# A minibinder for a nuclear transport factor 2 family protein

The chemical problem at this site is to cover nonpolar side chains that lie among charged ones, with acidic residues along a helix and basic residues nearby. The target is a nuclear transport factor 2 family protein from a Myxococcales bacterium, and the binder is a helical miniprotein of 71 residues. Every structure and every change in binding here is computed, not measured.

Target sequence: MPHDSSDLTALLDRVEALEAIEAIKRLKARYWYSCDQKDVEAVRACFADGVVEIDYDGPASTLQHRDELYDVFQELGCKPNIVEVHHGSAPQIERVDETHGTGVWGLVYDLIDTERKTMHRVGGYYHDRYERIDGAWKIRATRFRVVSVVALRYESEGDVKLLLAGNALPAPRQGD

Starting binder: GPEKEARIMIDYGDQLIDALAADDIDAEPQLHRLIAFSRAFLKREPNLDPKLTKRLKQMIKKMKKAIKEHN

Predicted structure:
């Protein structure tokens, strides 16, 4: 029975750690949902203000400020022919201290281009850092790395061609 | 440094344009991605060497033209 002040403090710390983990889970889920909805303001709001580390796999695929997401969404995410769904899973989340956390997430990502009639399924992992700022958890760093890609082209109803299946993007695309 | 990153973007842009011409399935999505990140980079690096700035802006236009002509 936790009847002295040290026992109560220890229990409160455990509860706060669990609440932080749940808040971080909600943050990452909101990030993916907002990406799927093409809501650039909601995606931007998931990130901390100031310098961030955004590293999506591939050459020249980094950003350093959340406002740079406007250019990304203008080019990639706002096109009506691009349909995407992020299926996040298997979170490994740690609260480092009262204001810092980390997470590893599995991802299966489906991208359909309705004009080119292609589908890409990308599997990979996020390695994230989180900070609690003004009572809210934010993404300070996110690093996505591709593990698997399947690409299909669908010609017509019932006619699907496998175009790519592999465990990494091919060299020499300099996926440095 | 930012000059090295700009040269990487320019070289990769040329590689992707060639891949698009060869009907590589990944080329067009990667071109769109490089255009987006290159624009963000140019805004972030206003003091980049002016010759590299001009070359990267020209590469962005070249990539957009290649996408349009392929489609």
């Amino acid at each position: 029975m936790p009847h002295d002040s040290s026992d109560l403090t220890a229990l409160l710390d455990r509860v706060e750690a669990l609440e932080a983990i749940e808040a971080i889970k909600r943050l990452k889920a909101r990030y993916w949902y907002s990406c799927d909805q093409k809501d650039v303001e909601a995606v931007r709001a998931c990130f901390a203000d100031g310098v961030v580390e955004i590293d999506y796999d591939g050459p020249a695929s980094t950003l350093q400020h959340r406002d740079e997401l406007y250019d990304v969404f203008q080019e990639l995410g706002c096109k009506p022919n691009i349909v995407e769904v992020h299926h996040g899973s298997a979170p490994q989340i740690e609260r480092v201290d009262e204001t810092h956390g980390t997470g590893v997430w599995g991802l299966v990502y489906d991208l359909i281009d309705t004009e080119r009639k292609t589908m890409h399924r990308v599997g990979g992992y996020y390695h994230d850092r989180y900070e609690r700022i003004d009572g809210a958890w934010k993404i300070r760093a996110t690093r996505f790395r591709v593990v698997s890609v399947v690409a299909l082209r669908y010609e017509s109803e019932g006619d699907v061609k496998l175009l790519l299946a592999g465990n990494a993007l091919p060299a020499p695309r300099q996926g440095d | 440094g930012p000059e090295k990153e700009a040269r990487i973007m320019i070289d990769y842009g040329d590689q992707l344009i060639d891949a698009l011409a060869a009907d590589d399935i990944d080329a067009e999505p990667q071109l769109h991605r490089l255009i987006a990140f290159s624009r963000a980079f140019l805004k972030r690096e206003p003091n980049l060497d002016p010759k590299l700035t001009k070359r990267l802006k020209q590469m962005i236009k070249k990539m957009k033209k290649a996408i349009k002509e392929h489609n």

Each candidate is made from, and compared with, the best design so far, called the template. All edits are to the binder.

## Helix 2 and its neighbours

Once Y12W+A40R is considered, binding is expected to fall far below that of the template. In the template, Y12 on helix 1 rests on target P59, and A40 on helix 2 rests on target E68. The candidate has no reliable docked arrangement. Arginine might complement the glutamate but needs much more room than alanine. Either enlarged side chain could be responsible.

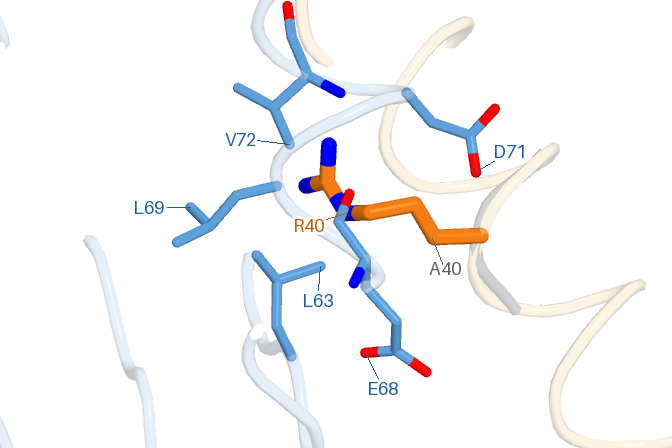
A40R near target L63, E68 and V72, with the variant laid onto the earlier design's pose, the old side chain gray, the new one orange and target residues blue. Only one of the repeated predictions is pictured each time, with dashes for its possible hydrogen bonds; the text follows the consensus of the predictions, so the two can differ.

Predicted binding after H32D+H70K is far better than that of the template. H32, on helix 2, hydrogen bonds to target E75 and K79, whereas D32 forms a salt bridge with target R116. On helix 3, H70 grazes R116 and K70 has no lasting target contact. Binder I25 also leaves target L163. The new charge pair is a plausible source of the gain, though neither edit is tested alone. Both are carried forward in the new template.

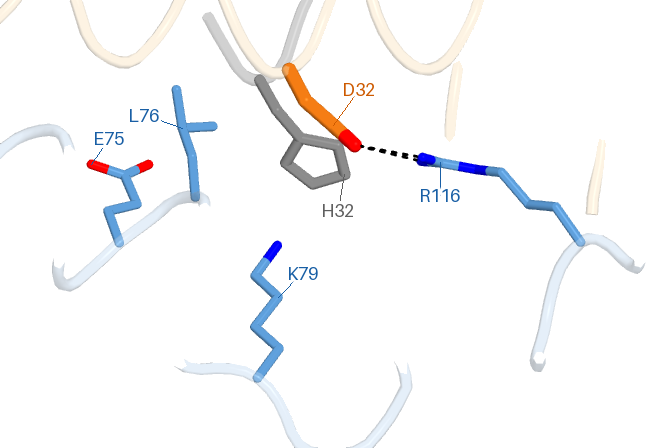
H32D with target E75, L76, K79 and R116.

## Helix 1 and the target loop

If the binder undergoes M9A, its complex is predicted to form about as readily as the template's. M9, on helix 1, lies against target A60, which alanine hardly reaches. Binder I8 meanwhile settles against target P59, perhaps compensating. The template keeps M9.

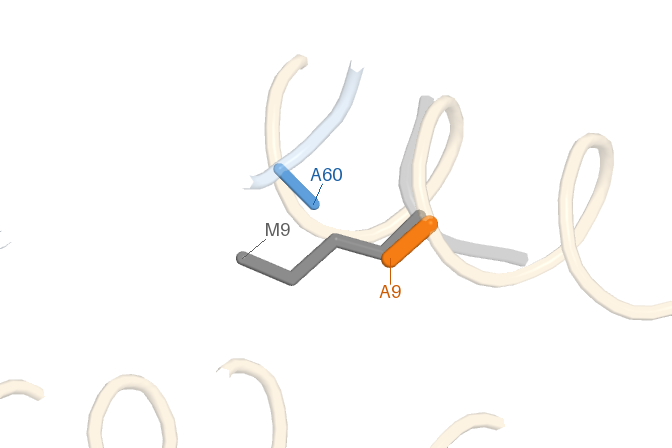
M9A beside target A60.

With E5D, binding is expected to decrease relative to the template. E5, early in helix 1, only brushes target T62, and the shorter aspartate makes no persistent contact. So faint a contact hardly explains the result, although aspartate's lower helix propensity may contribute. E5 stays.

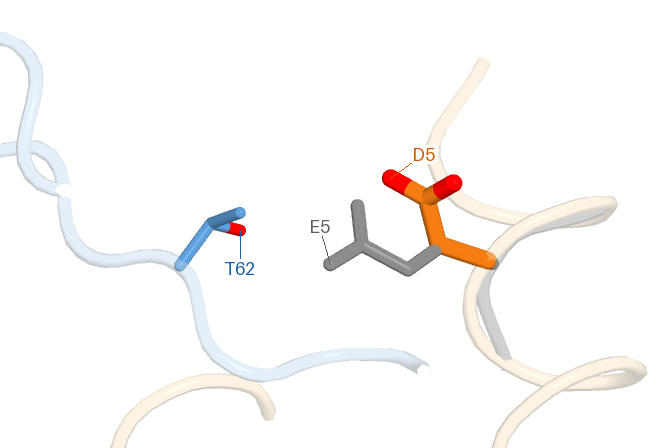
E5D beside target T62.

Modelled binding after Y12T+R33T is worse than the template's. Threonine at 12 still meets target P59. On helix 2, threonine at 33 still meets target L76 but lacks the arginine's hydrogen bond to target S61. That lost bond may matter, as may placing two β-branched residues in helices. Neither edit is kept.

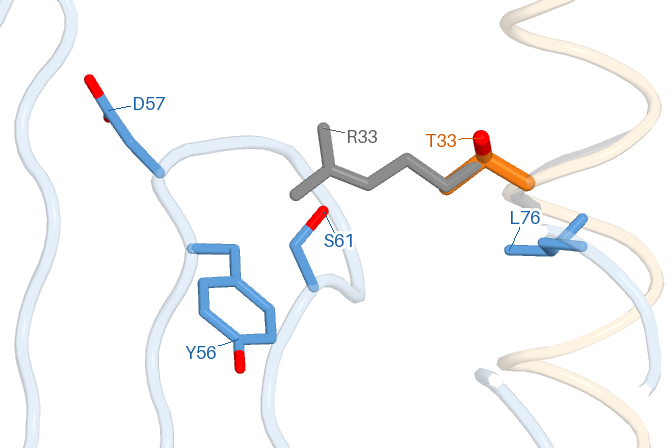
R33T with target Y56, D57, S61 and L76.

## Helix 2 and the loop before it

If the binder undergoes A36K, the complex is predicted to form far less readily. A36, in the middle of helix 2, nestles against target V72, E75 and L76, while the lysine variant finds no dependable pose. Despite the nearby acid, this partly nonpolar spot probably cannot house a long, charged side chain. A36 stays.

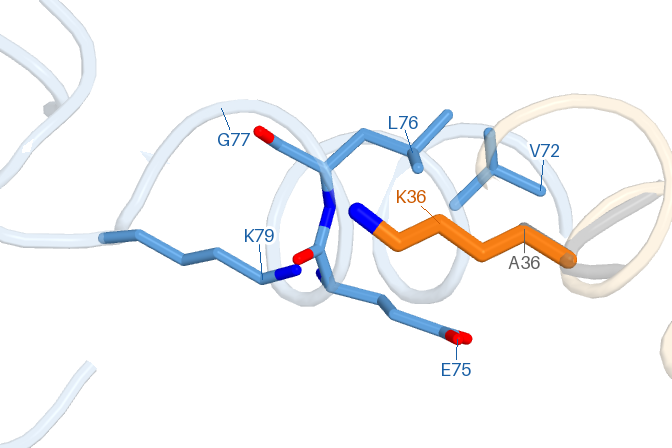
A36K near target V72, E75 and L76, with the variant laid onto the earlier design's pose.

Once I25M is considered, binding is expected to drop below the template's. From the loop before helix 2, I25 packs against the target's strands at T118, A151, L152 and R153. Methionine retains only R153, suggesting that compact, branched isoleucine fits better than a flexible chain of similar hydrophobicity. The edit is dropped.

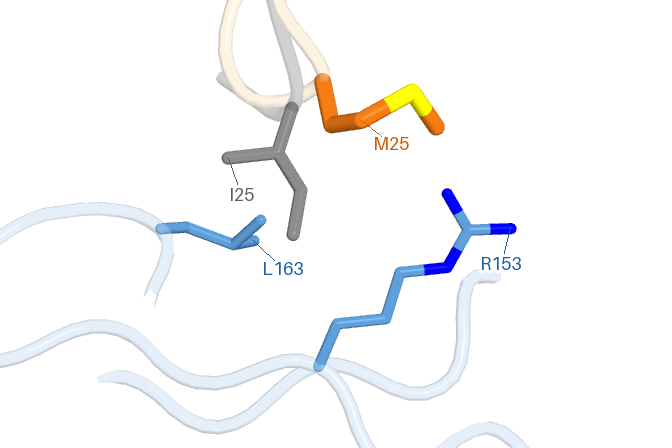
I25M near target R153 and L163, with the old binder laid onto the new pose.

## The far end of helix 2

Computed binding after A40T+R44F is far worse than the template's. A40 only skims target L63, E68 and V72, while threonine presses on E68 and V72. R44 lies along target Q64 and E68 and forms a salt bridge with E68. Phenylalanine touches target D67 and E68 but cannot pair with their charges. Binder A36 also loses target V72, and binder F37 loses target A60 and T62. Crowding, the missing charge or both may be at work, and the template is unchanged.

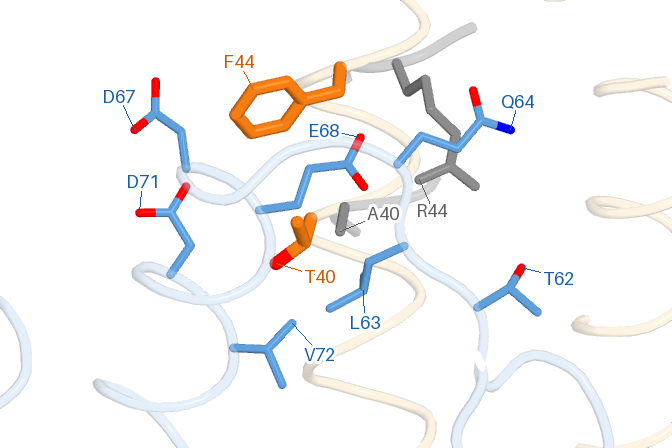
A40T+R44F with target Q64, D67, E68 and V72.

With R44P, the complex is predicted to form much less readily. Proline gives up the salt bridge and the packing on target Q64, and scarcely reaches target E68. Lacking a backbone NH, it may also distort the helix. R44 stays.

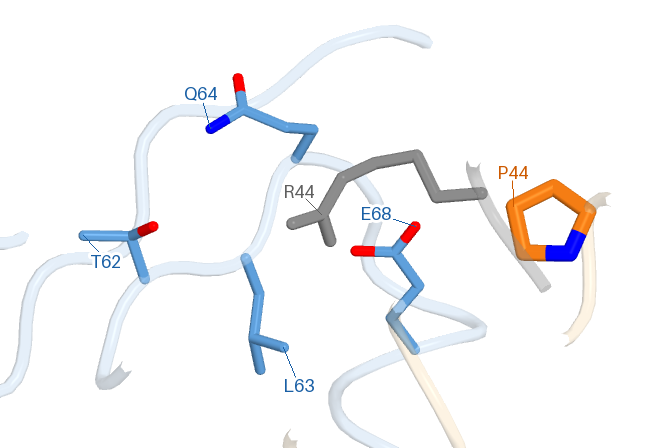
R44P near target Q64 and E68.

## The loop and the start of helix 2

Once D23W+I25Y is considered, binding is expected to decrease sharply from the template's. Loop residue D23 holds target R153 through a salt bridge and a backbone hydrogen bond, whereas tryptophan has no stable partner. Y25 keeps R153 and gains a backbone hydrogen bond with target H120, but loses isoleucine's packing on target T118, A151 and L152. Binder P29 now meets H120, and binder D26 loses its hydrogen bond to it. The aromatics seem to rearrange the loop's fit, with no way to apportion the loss. Neither is kept.

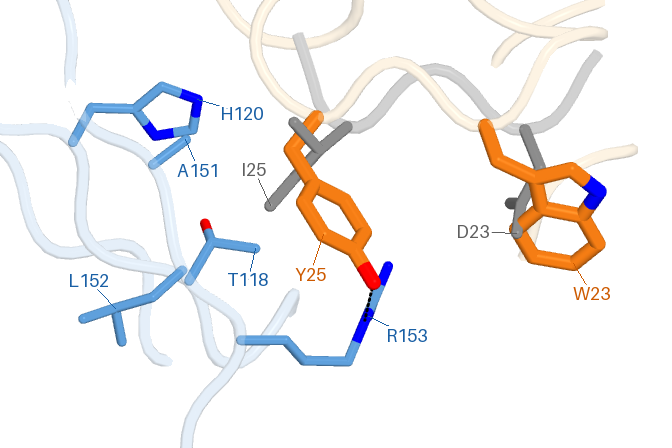
D23W+I25Y with target T118, H120, A151, L152 and R153.

Predicted binding after E28V is worse than that of the template. Valine, early in helix 2, still packs against target R116 but cannot make the glutamate's salt bridge. Binder D32 also switches from R116 to target K79, while binder N71 hydrogen bonds to R116. The arginine thus loses both acidic partners, a likely cause of the decline. E28 stays.

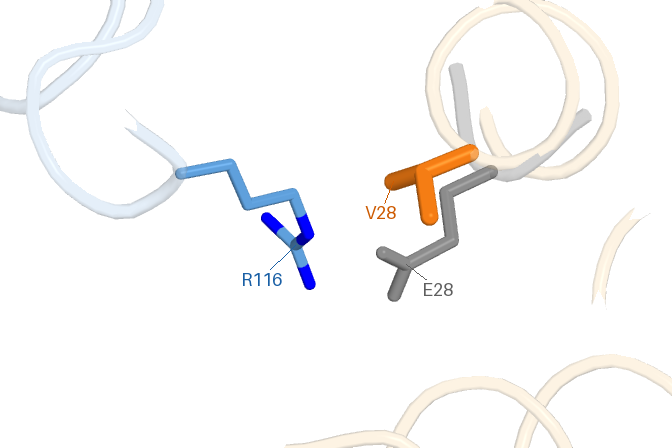
E28V beside target R116.

## Facing the acidic helix

If the binder undergoes R44K, its complex is predicted to form far less readily. Lysine preserves the salt bridge and packing with target E68, and hydrogen bonds to target Q64 instead of packing on it. However, binder A36 loses target V72 and binder F37 loses target A60. Positive charge alone appears insufficient, and arginine's broad guanidinium group may help seat the helix. The template keeps R44.

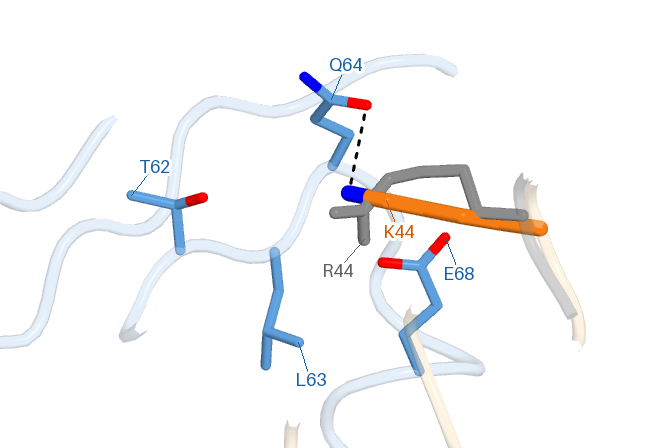
R44K near target Q64 and E68.

With A40D, binding is expected to fall well below the template's. Alanine sits lightly by target L63, E68 and V72, but the aspartate variant cannot be placed with confidence. A carboxylate here would probably be repelled by E68 and poorly solvated beside the nonpolar residues. A40 stays.

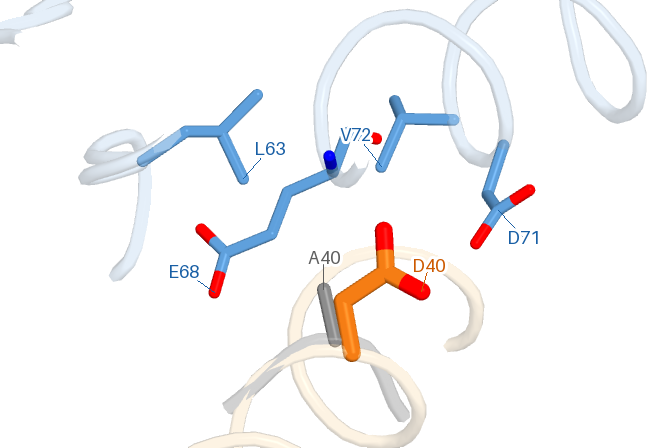
A40D near target L63, E68, D71 and V72, with the variant laid onto the earlier design's pose.

## Along helix 2 and back to the loop

Modelled binding after P29Y+R44S is worse than the template's. P29, near the start of helix 2, just grazes target R116 and H120, while tyrosine packs on target L111 and H120. Serine still touches target E68, with a hydrogen bond replacing the salt bridge, but no longer packs on target Q64. Binder I25 loses target T118, and binder F37 loses target T62. Removing R44 may outweigh any benefit from tyrosine. Neither edit is kept.

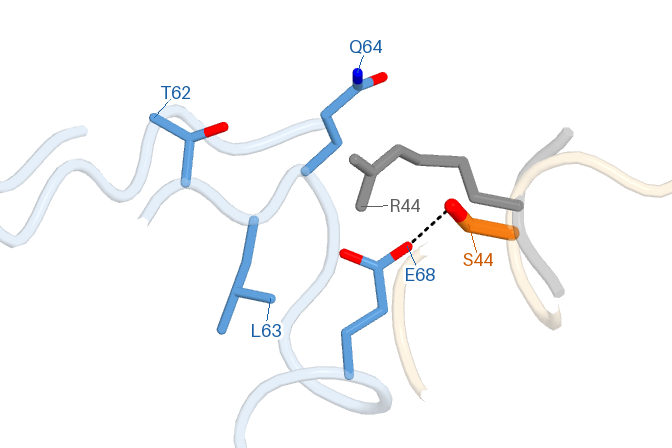
R44S near target Q64 and E68.

If the binder undergoes P29L, its complex is predicted to form more readily than the template's. Leucine packs on target L111 and H120, although binder I25 leaves target T118. It probably covers nonpolar surface that proline leaves open. This candidate becomes the template.

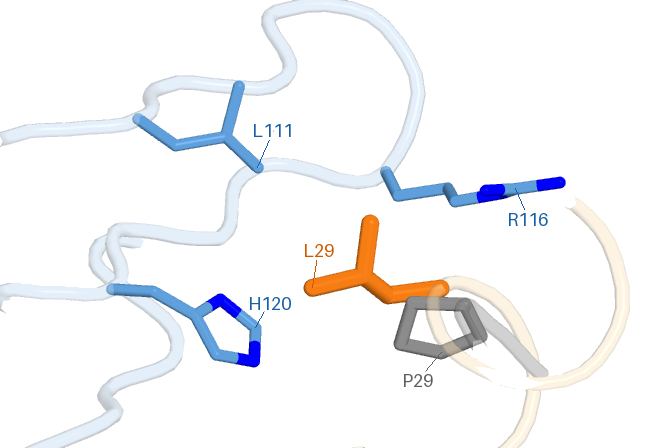
P29L with target L111, R116 and H120.

Once D24Q is considered, binding is expected to stay about level with the template. Both side chains at this loop position merely brush target R153, so the charge seems to matter little. D24 stays.

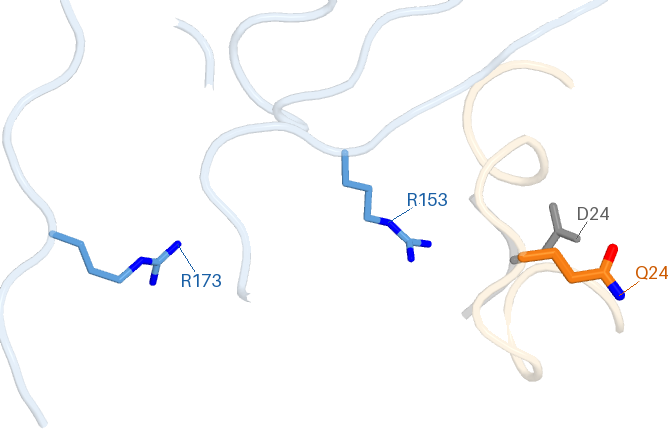
D24Q near target R153 and R173.

## What the target wants

The best design carries H32D+H70K and P29L. It has a confidently modelled interface and is predicted to bind far better than the starting binder.

Final binder: GPEKEARIMIDYGDQLIDALAADDIDAELQLDRLIAFSRAFLKREPNLDPKLTKRLKQMIKKMKKAIKEKN

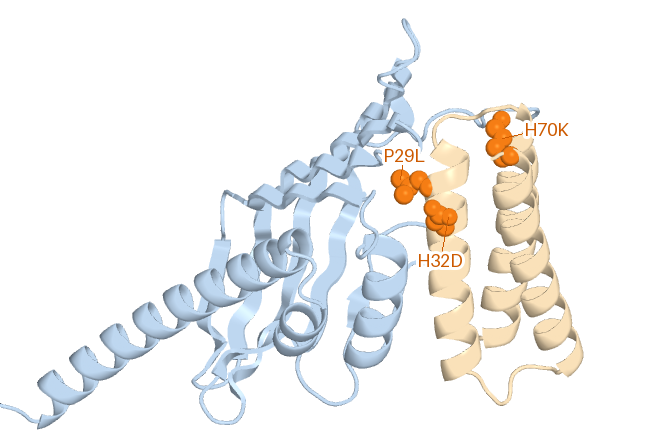
The whole final complex, with the target pale blue, the binder pale orange and side chains that differ from the start as orange spheres.

The predictions favor a binder whose helix 2 carries most of the interface, with acids at one end and bases at the other. Binder E28 and D32 pair with target R116, and loop residue D23 with target R153. Binder R44 pairs with target E68, and lysine does not replace it. Binder R39 and K43 meet target E75 and D71, but are untested.

For packing, the predictions favor isoleucine at binder position 25 against the target's strands, and leucine at 29 against target L111 and H120. Binder R33 rests on target L76, and the unedited F37 spans target A60 to L63 and V72. Binder positions 9 and 24 tolerate the edits tried.

The predictions favor keeping alanine at binder positions 36 and 40, where every candidate with a larger residue fares far worse. They also argue against shortening E5, replacing R44 or removing the acids that face the target's arginines.